# Mutating a nanobody against an Rrf2 family regulator

The target is an Rrf2 family transcriptional regulator from unclassified Candidatus Omnitrophota, possibly just one domain of it.

Target sequence: MRLINKNIYYAVRSLVYIAQKQDEMTSVAELVSKLKMRRAFLRRILQVLSKRGILKSLKGKGGGFLLNTQPSKLRIIDVIRIFRGKIDIMNCLLEKDVCPHPDECVLMAKMKDIERKLYRTLKTTTIATLLKSRPRRQ

Starting nanobody, numbered sequentially along the chain: QVQLVQSGGGLVQAGGSLRLSCAASVRDFSDIDFGWYRQAPGKQRELVADILSSGSGLYADSGKGRFTISRDNAKNTVYLQMNRLKPEDTAVYYCHADALTPFEDDAWGQGTQVTVSS

Here is the predicted structure of the unmutated complex.
């Protein structure tokens, strides 16, 4: 079970691109061209984000999508919850019940530290955080 | 909207124990990640423990091995069991609920004083 699946990955990429456009509408065609992915797949992702209120959509000519929240309020953990529901980080890292005495296991203690750090990273990384990262030059 | 009502706390001697409770008024309790924070006078509010919707408890170093966070989804209640208390644990303790959407704010309990005398 992967924490970041294909839906989540491209949802985040779409949100970053739309956020870069600020108040300009972003069309499905524009995103398809920029992200180089199948139109039907991208449209399904955008429809989920719109249904959950993350995006505003306008139909018709000149229509498209805008963010319906500030990029600084839209955390990676929010996007994960939209597509996966409950987050179980340890289940992505280890099989359940692998250690018969987890309270005495040094390895399990280290894995819980990793879980904690990952959880805090997902809660503190926002779309705005990803906007501040400079893309590589072409 | 999540509303959090705390109970427990008070004065205890070093080496003693307390259990803090946090009752949540919410429809989606089992989906919500909760936590306990504390704030000593003149210091920043700091994380003590998180309890994820999965049931996983995540602990900061300050209470590691002494504190246990738990949840009862049937009673919509989160607990912090604090054992082997030290004077350094003296603070106002706050229950916290993580927002499920970016359109909601995190929720905080009213705070409860824990005082550990030497």
């Amino acid at each position: 079970m992967r924490l970041i699946n294909k839906n989540i990955y491209y949802a985040v990429r779409s949100l970053v691109y739309i956020a870069q456009k600020q108040d300009e509408m972003t069309s499905v065609a524009e995103l398809v061209s920029k992200l180089k992915m199948r139109r039907a797949f991208l449209r399904r992702i955008l429809q989920v984000l719109s249904k959950r209120g993350i995006l505003k959509s306008l139909k018709g000519k000149g229509g498209g999508f805008l963010l319906n929240t500030q990029p600084s309020k839209l955390r990676i953990i929010d996007v994960i919850r939209i597509f996966r529901g409950k987050i179980d980080i340890m289940n992505c890292l280890l099989e359940k019940d692998v250690c018969p005495h987890p309270d005495e296991c040094v390895l399990m203690a280290k894995m819980k530290d990793i879980e904690r750090k990952l959880y805090r990273t997902l809660k503190t990384t926002t779309i705005a955080t990803l906007l501040k990262s400079r893309p590589r030059r072409q | 909207q999540v509303q959090l009502v705390q109970s427990g706390g008070g004065l205890v001697q070093a080496g003693g124990s307390l259990r803090l409770s946090c009752a949540a008024s919410v429809r989606d309790f089992s989906d919500i990640d909760f936590g306990w924070y504390r704030q000593a006078p003149g210091k920043q509010r700091e994380l003590v423990a998180d309890i994820l919707s999965s049931g996983s408890g995540l602990y900061a170093d300050s209470g590691k091995g002494r504190f246990t966070i738990s949840r009862d989804n049937a009673k919509n209640t989160v607990y912090l069991q604090m054992n082997r208390l030290k004077p350094e644990d003296t603070a106002v303790y706050y229950c916290h609920a993580d927002a499920l959407t970016p359109f909601e704010d995190d929720a905080w309990g009213q705070g409860t004083q824990v005082t550990v005398s030497s």

All structures and binding outcomes here come from computed models of the complex, not from measurements.

## Step 1: S56->F

Problem: Is S56->F, in the nanobody's CDR2, likely to harm binding?

Solution: Yes, it is predicted to be harmful. S56 hydrogen-bonds to the target's E115, which phenylalanine's ring cannot do, and the variant has no reliable docking position. The starting design remains the reference, our best so far.

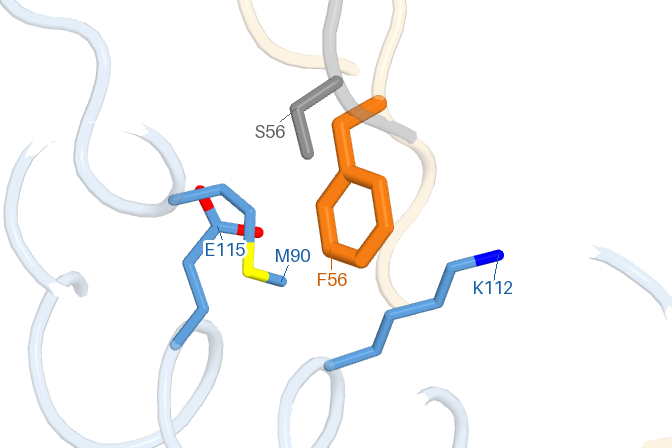
S56->F near the target's M90, K112 and E115, with the old side chain gray, the new one orange and target residues blue. Here and below, any dashes link polar atoms that lie close in one sampled model; the description keeps to bonds found in a majority of the models.

## Step 2: D50->W

Problem: Is D50->W, in CDR2, a favourable change?

Solution: No, the prediction is unfavourable. D50 rests against the target's Y119 and forms a salt bridge with R120. Tryptophan removes the charge and adds bulk, either of which might explain why the complex becomes uncertain. We keep D50.

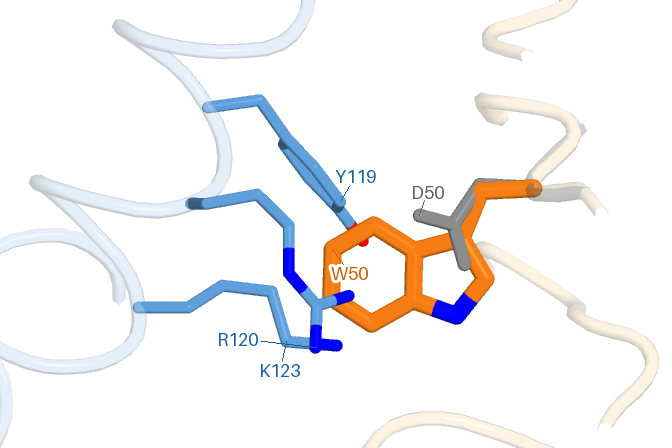
D50->W overlaid on the reference pose, with the target's Y119, R120 and K123.

## Step 3: S54->D, L100->E, T101->N, F103->T

Problem: What's the likely effect of S54->D in CDR2 with L100->E, T101->N and F103->T in CDR3?

Solution: Likely a loss in binding. S54 touches the target's D88, where aspartate could be repelled, and F103 lies against the target's G53, I54 and T69, which threonine would cover poorly. L100 and T101 make little contact. No dependable pose emerges, and all four are dropped.

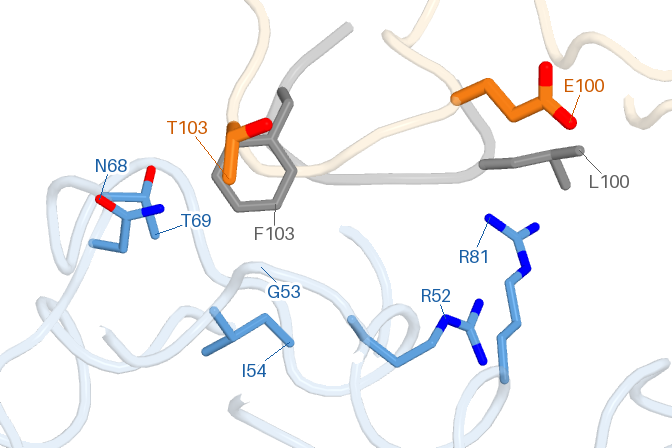
F103->T and L100->E with the target's R52, G53, I54, N68, T69 and R81.

## Step 4: L52->F

Problem: Is L52->F, in CDR2, likely to hurt binding?

Solution: Yes, it probably hurts. L52 nestles against the target's Y119, and with phenylalanine the nanobody cannot be placed reliably. Both side chains are hydrophobic, so size or shape may be what matters. Leucine stays.

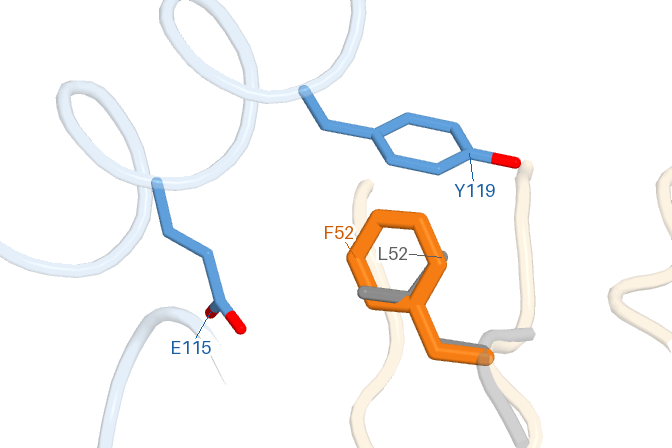
L52->F overlaid on the reference pose, beside the target's E115 and Y119.

## Step 5: T101->G

Problem: Would you call T101->G, in CDR3, favourable?

Solution: Yes, with a large predicted gain. T101 has no stable contact with the target and G101 only grazes the target's D78, so direct contacts don't explain it. Glycine permits backbone angles that threonine resists, which may let the neighbouring P102 and F103 settle better. This becomes the reference.

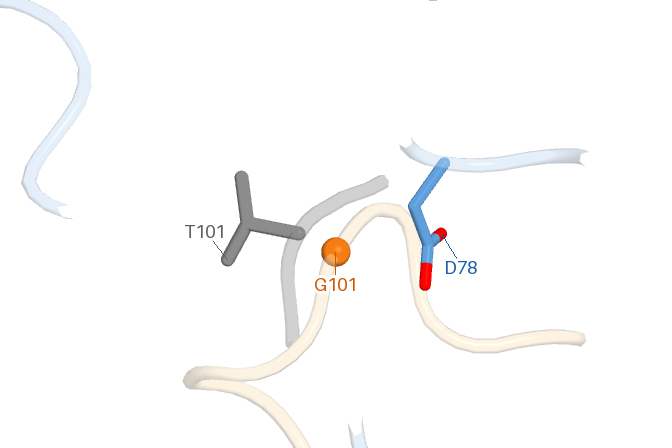
T101->G beside the target's D78.

## Step 6: D33->R, L58->R, H96->Y, L100->H

Problem: What should we expect from D33->R in CDR1, L58->R in CDR2, and H96->Y and L100->H in CDR3?

Solution: Likely a large loss in binding. D33 pairs with the target's R81 and hydrogen-bonds to Y119, while L58 leans on the target's E115, R116 and Y119. H96 and L100 are peripheral. Two new arginines facing target arginines could be why the docking turns unreliable, though neither is isolated. The reference stands.

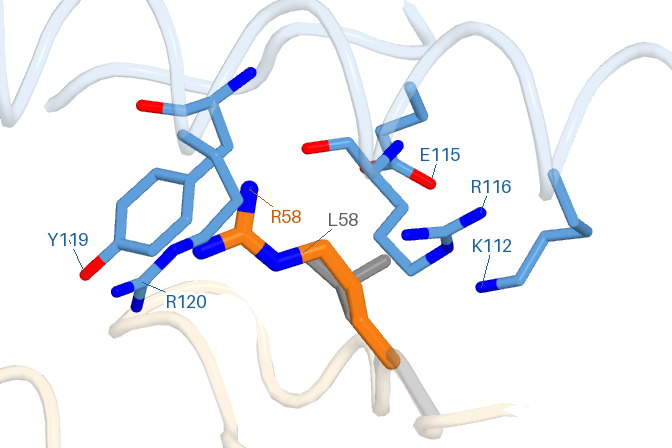
L58->R overlaid on the reference pose, with the target's K112, E115, R116, Y119 and R120.

## Step 7: L52->S, L58->G, D98->N, G101->N

Problem: Are L52->S and L58->G in CDR2, with D98->N and G101->N in CDR3, likely to be harmful?

Solution: Yes, likely very harmful. Both leucines cover the target's Y119, and D98 forms salt bridges with the target's R75, R81 and K123. The set strips away hydrophobic surface, a negative charge and the new glycine at once. Its placement is doubtful, and we discard it.

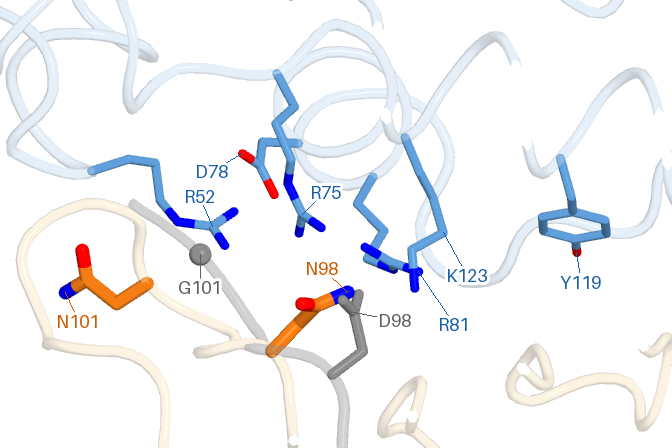
D98->N and G101->N with the target's R52, R75, D78, R81, Y119 and K123.

## Step 8: L58->G

Problem: Is L58->G favourable on its own?

Solution: No, it is predicted to be unfavourable. Leucine spans the target's E115, R116 and Y119, whereas glycine just brushes R116. The nanobody's L47, D50 and S54 also lose contact with the target's R120, Y119 and D88 respectively, suggesting that the surrounding interface shifts. The reference keeps L58.

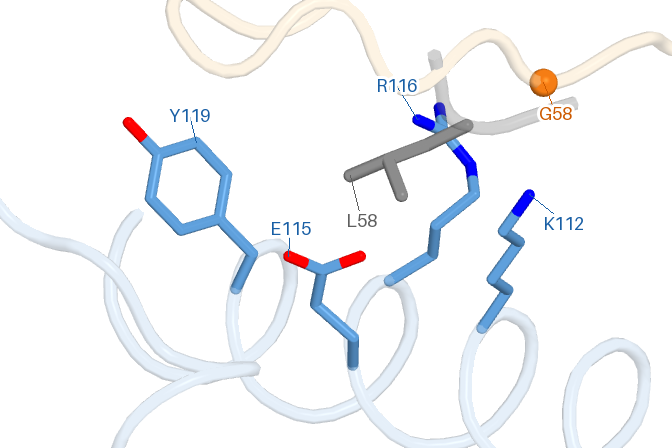
L58->G with the target's K112, E115, R116 and Y119.

## Step 9: D33->L, A99->Y, P102->Y, F103->I

Problem: What's the likely effect of D33->L in CDR1 with A99->Y, P102->Y and F103->I in CDR3?

Solution: Likely a steep loss in binding, with no trustworthy complex. D33 gives up its charge, and A99, whose backbone bonds to the target's R75, gains a bulky ring. P102 and F103 together cover the target's G53, I54, T69, K73 and L74, a fit that new shapes may spoil. None is kept.

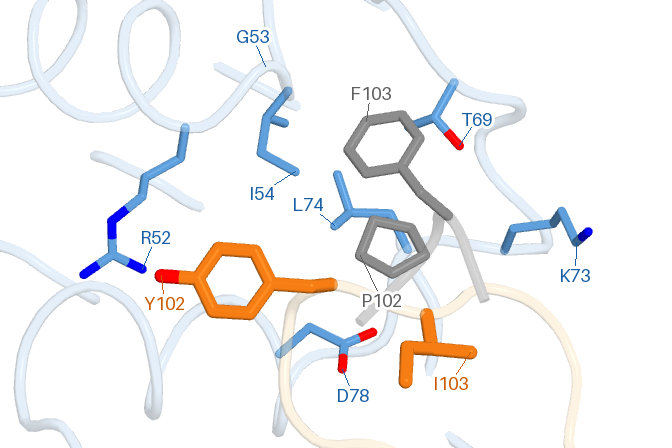
P102->Y and F103->I overlaid on the reference pose, with the target's G53, I54, T69, K73, L74 and neighbours.

## Step 10: D50->E, Y59->H, L100->I, G101->R

Problem: Are D50->E and Y59->H in CDR2, with L100->I and G101->R in CDR3, likely to damage binding?

Solution: Yes, the predicted damage is large. Glutamate lengthens D50's reach toward the target's R120, Y59 bonds to the target's R116 through its backbone, and L100 makes little contact. Arginine at 101 may cost the loop its flexibility, but the unresolved pose singles out no cause. The reference is unchanged.

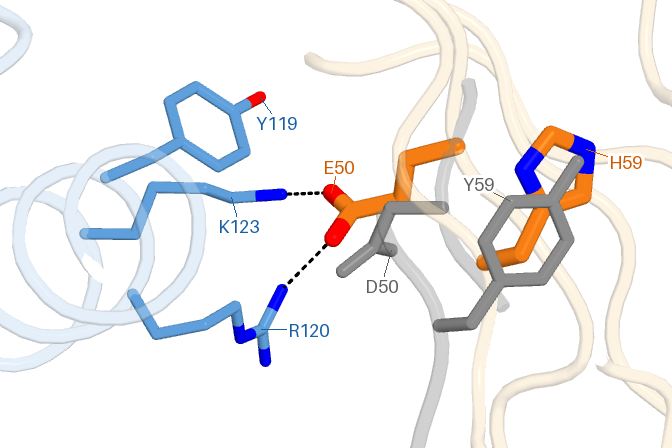
D50->E and Y59->H with the target's Y119, R120 and K123.

## Step 11: S56->N, G57->A, L100->G, D105->P

Problem: Do S56->N and G57->A in CDR2, with L100->G and D105->P in CDR3, favour binding?

Solution: No, they are predicted to be strongly unfavourable. S56 bonds to the target's E115, D105 pairs with the target's K73, and G57 and L100 touch only lightly. Adding proline and exchanging glycines could reshape both loops, perhaps explaining the uncertain docking. We set the group aside.

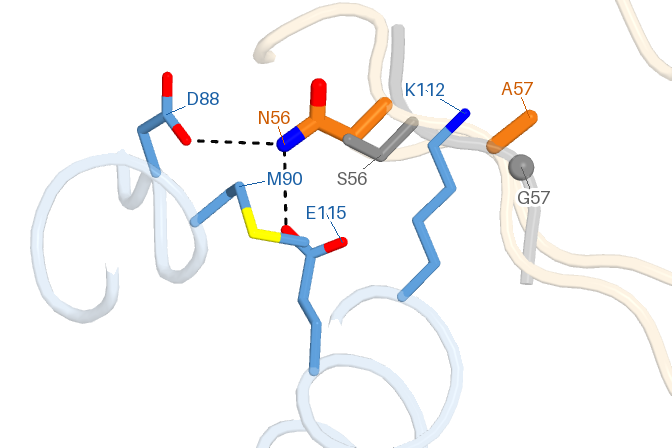
S56->N and G57->A with the target's D88, M90, K112 and E115.

## Step 12: A99->R

Problem: What is A99->R, in CDR3, likely to do?

Solution: Likely a gain in binding. Arginine retains alanine's backbone hydrogen bond to the target's R75, lies along that residue, and adds a salt bridge to the target's D78 and a hydrogen bond to the K73 backbone. These apparently outweigh the nearby positive charge of R75 and the loss of the nanobody's D105 salt bridge to K73. This is the new reference.

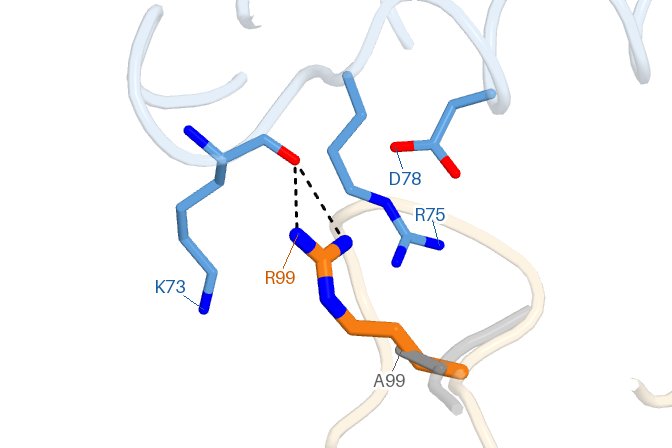
A99->R with the target's K73, R75 and D78.

## Step 13: S54->Y, H96->D, R99->Q, F103->L

Problem: Is S54->Y in CDR2, with H96->D, R99->Q and F103->L in CDR3, likely to be harmful?

Solution: Yes, likely severely so, and the binding geometry is unclear. Glutamine cannot keep R99's salt bridge to the target's D78, and leucine replaces the ring resting by the target's I54. Tyrosine may crowd the target's D88, while H96 only skims its K123. Any of these could contribute, and all are dropped.

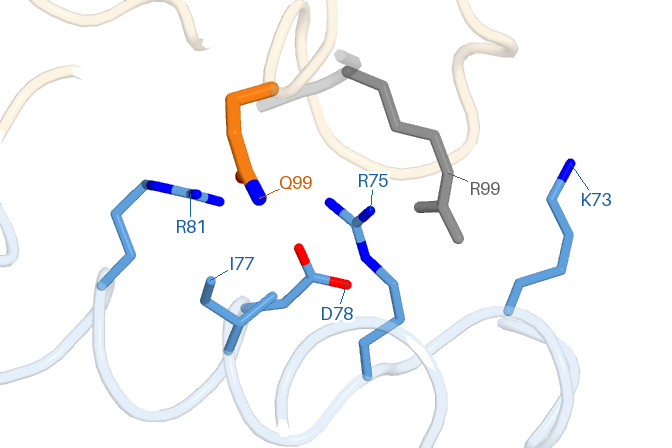
R99->Q overlaid on the reference pose, with the target's K73, R75, I77, D78 and R81.

## Step 14: D33->Q, H96->M, R99->Q, L100->W

Problem: Is D33->Q in CDR1, with H96->M, R99->Q and L100->W in CDR3, a favourable combination?

Solution: No, a large loss is predicted. The glutamines remove the charges that pair D33 with the target's R81 and R99 with the target's D78. Tryptophan adds bulk where L100's backbone now bonds to R81, and H96 is marginal. Without a credible pose, the blame cannot be divided. The reference holds.

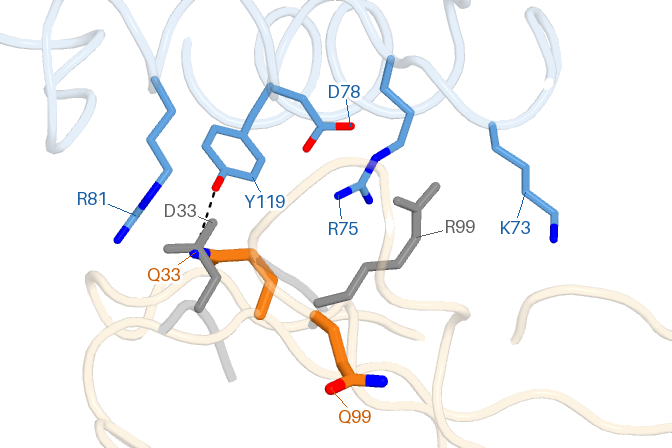
R99->Q and D33->Q with the target's K73, R75, D78, R81 and Y119.

## Step 15: D33->P, S56->N, L58->G, D98->E

Problem: What's the likely effect of D33->P in CDR1, S56->N and L58->G in CDR2, and D98->E in CDR3?

Solution: Likely a gain in binding. P33 stays against the target's Y119 but gives up D33's hydrogen bond to it and salt bridge to R81. The longer E98 keeps the salt bridges to the target's R75 and K123, and now both touches and hydrogen-bonds to Y119.

N56 retains a hydrogen bond to the target's E115, adds one to the K112 backbone, and bonds to R116 through its own backbone. G58 hardly reaches R116, but the nanobody's D50 now pairs with that arginine, and L52 extends over it and E115. Meanwhile, the nanobody's Y37 and L47 let go of the target's R120, and D50 leaves Y119.

L58->G is predicted to hurt alone, so its new neighbours may compensate, though no single mutation can be credited. All four enter the reference.

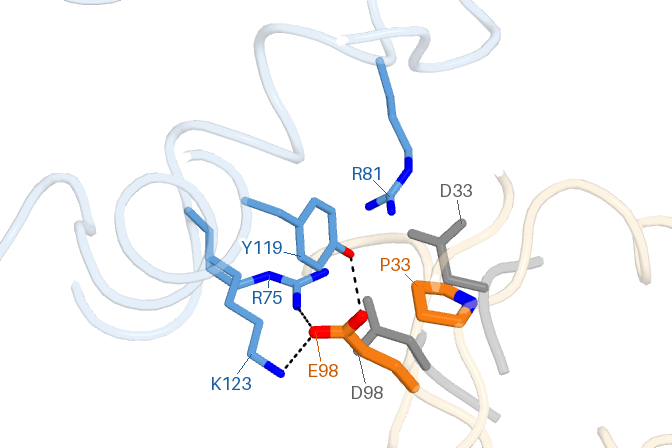
D98->E and D33->P with the target's R75, R81, Y119 and K123.

## Step 16: N56->E

Problem: Is N56->E, in CDR2, likely to weaken binding?

Solution: Yes, it probably does. Glutamate gains a salt bridge to the target's K112 and keeps the backbone bond to R116. However, it loses asparagine's hydrogen bonds to E115 and the K112 backbone, and brings a negative charge close to E115. A neutral hydrogen-bond donor seems to suit this spot better, so N56 stays.

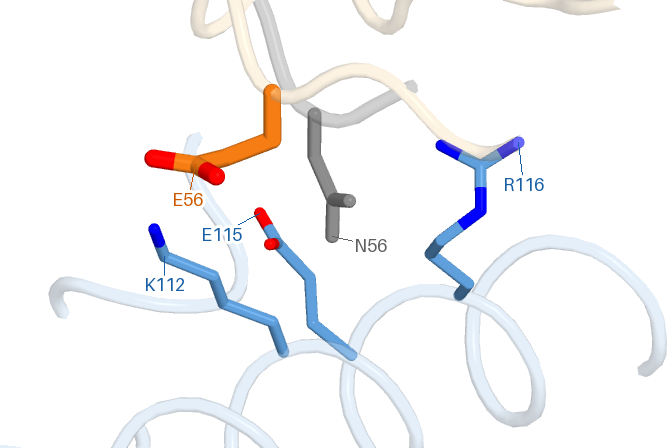
N56->E with the target's K112, E115 and R116.

## Step 17: L52->K

Problem: Would L52->K, in CDR2, be favourable?

Solution: No, the prediction is strongly unfavourable. L52 now fits against the target's E115, R116 and Y119. Lysine could in principle pair with E115, but it lacks leucine's branched shape and puts positive charge near R116. The model finds no convincing placement, and we keep leucine.

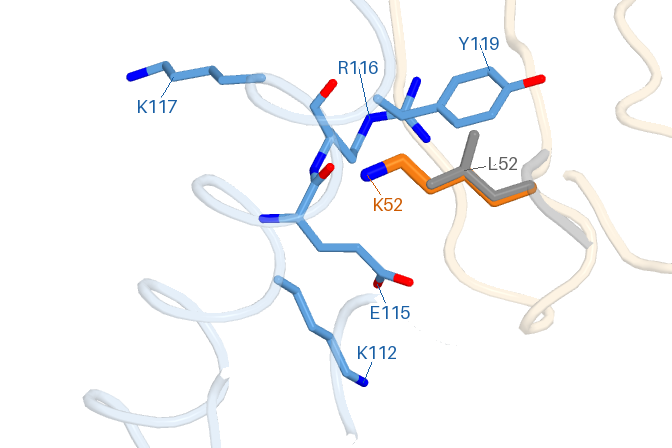
L52->K overlaid on the reference pose, with the target's K112, E115, R116, K117 and Y119.

## Step 18: L52->N

Problem: What's the likely effect of L52->N, in CDR2?

Solution: Likely a loss in binding. Asparagine trades leucine's broad contact for a hydrogen bond to the target's E115. The nanobody's S54 loses its own bond to E115 and N56 its backbone bond to R116, though L100 regains one to the target's R81. Leucine's compact hydrophobic shape appears to support this whole loop, and it stays.

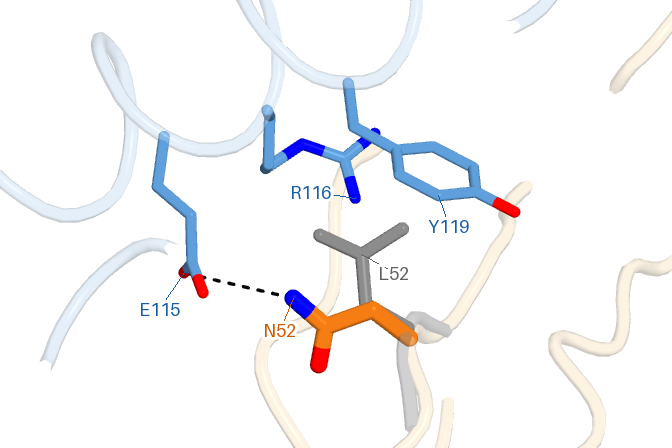
L52->N with the target's E115, R116 and Y119.

## What this target wants

The best design comes from step 15 and carries D33->P, S56->N, L58->G, D98->E, A99->R and T101->G. It is predicted to bind far better than the start, with a confidently modelled interface.

Final sequence: QVQLVQSGGGLVQAGGSLRLSCAASVRDFSDIPFGWYRQAPGKQRELVADILSSGNGGYADSGKGRFTISRDNAKNTVYLQMNRLKPEDTAVYYCHAERLGPFEDDAWGQGTQVTVSS

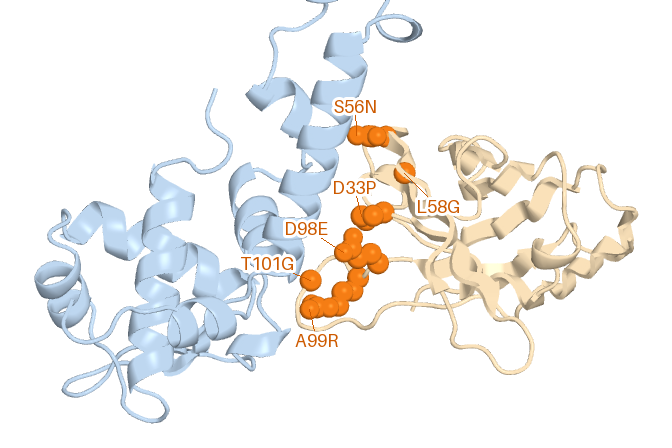
The final complex, with the target pale blue, the nanobody pale orange and side chains that differ from the start as orange spheres.

Along the target helix bearing K112, E115, R116 and Y119, the predictions favour leucine at nanobody position 52, an acid at 50 to meet R116, and neutral hydrogen-bond donors at 54 and 56 to meet E115. P33 and G58 are supported only in combination with N56 and E98.

In CDR3, they favour an acid at 98 between the target's R75 and K123, arginine at 99 reaching the target's D78, and glycine at 101. L100 lies against the target's R81, while P102 and F103 cover the patch around its I54. These three are never mutated alone, so the case for keeping them rests mainly on their contacts.

The predictions argue against large aromatics at 50, 52 and 56, lysine or asparagine at 52, a negative charge at 56, and removing L58's side chain with no accompanying change.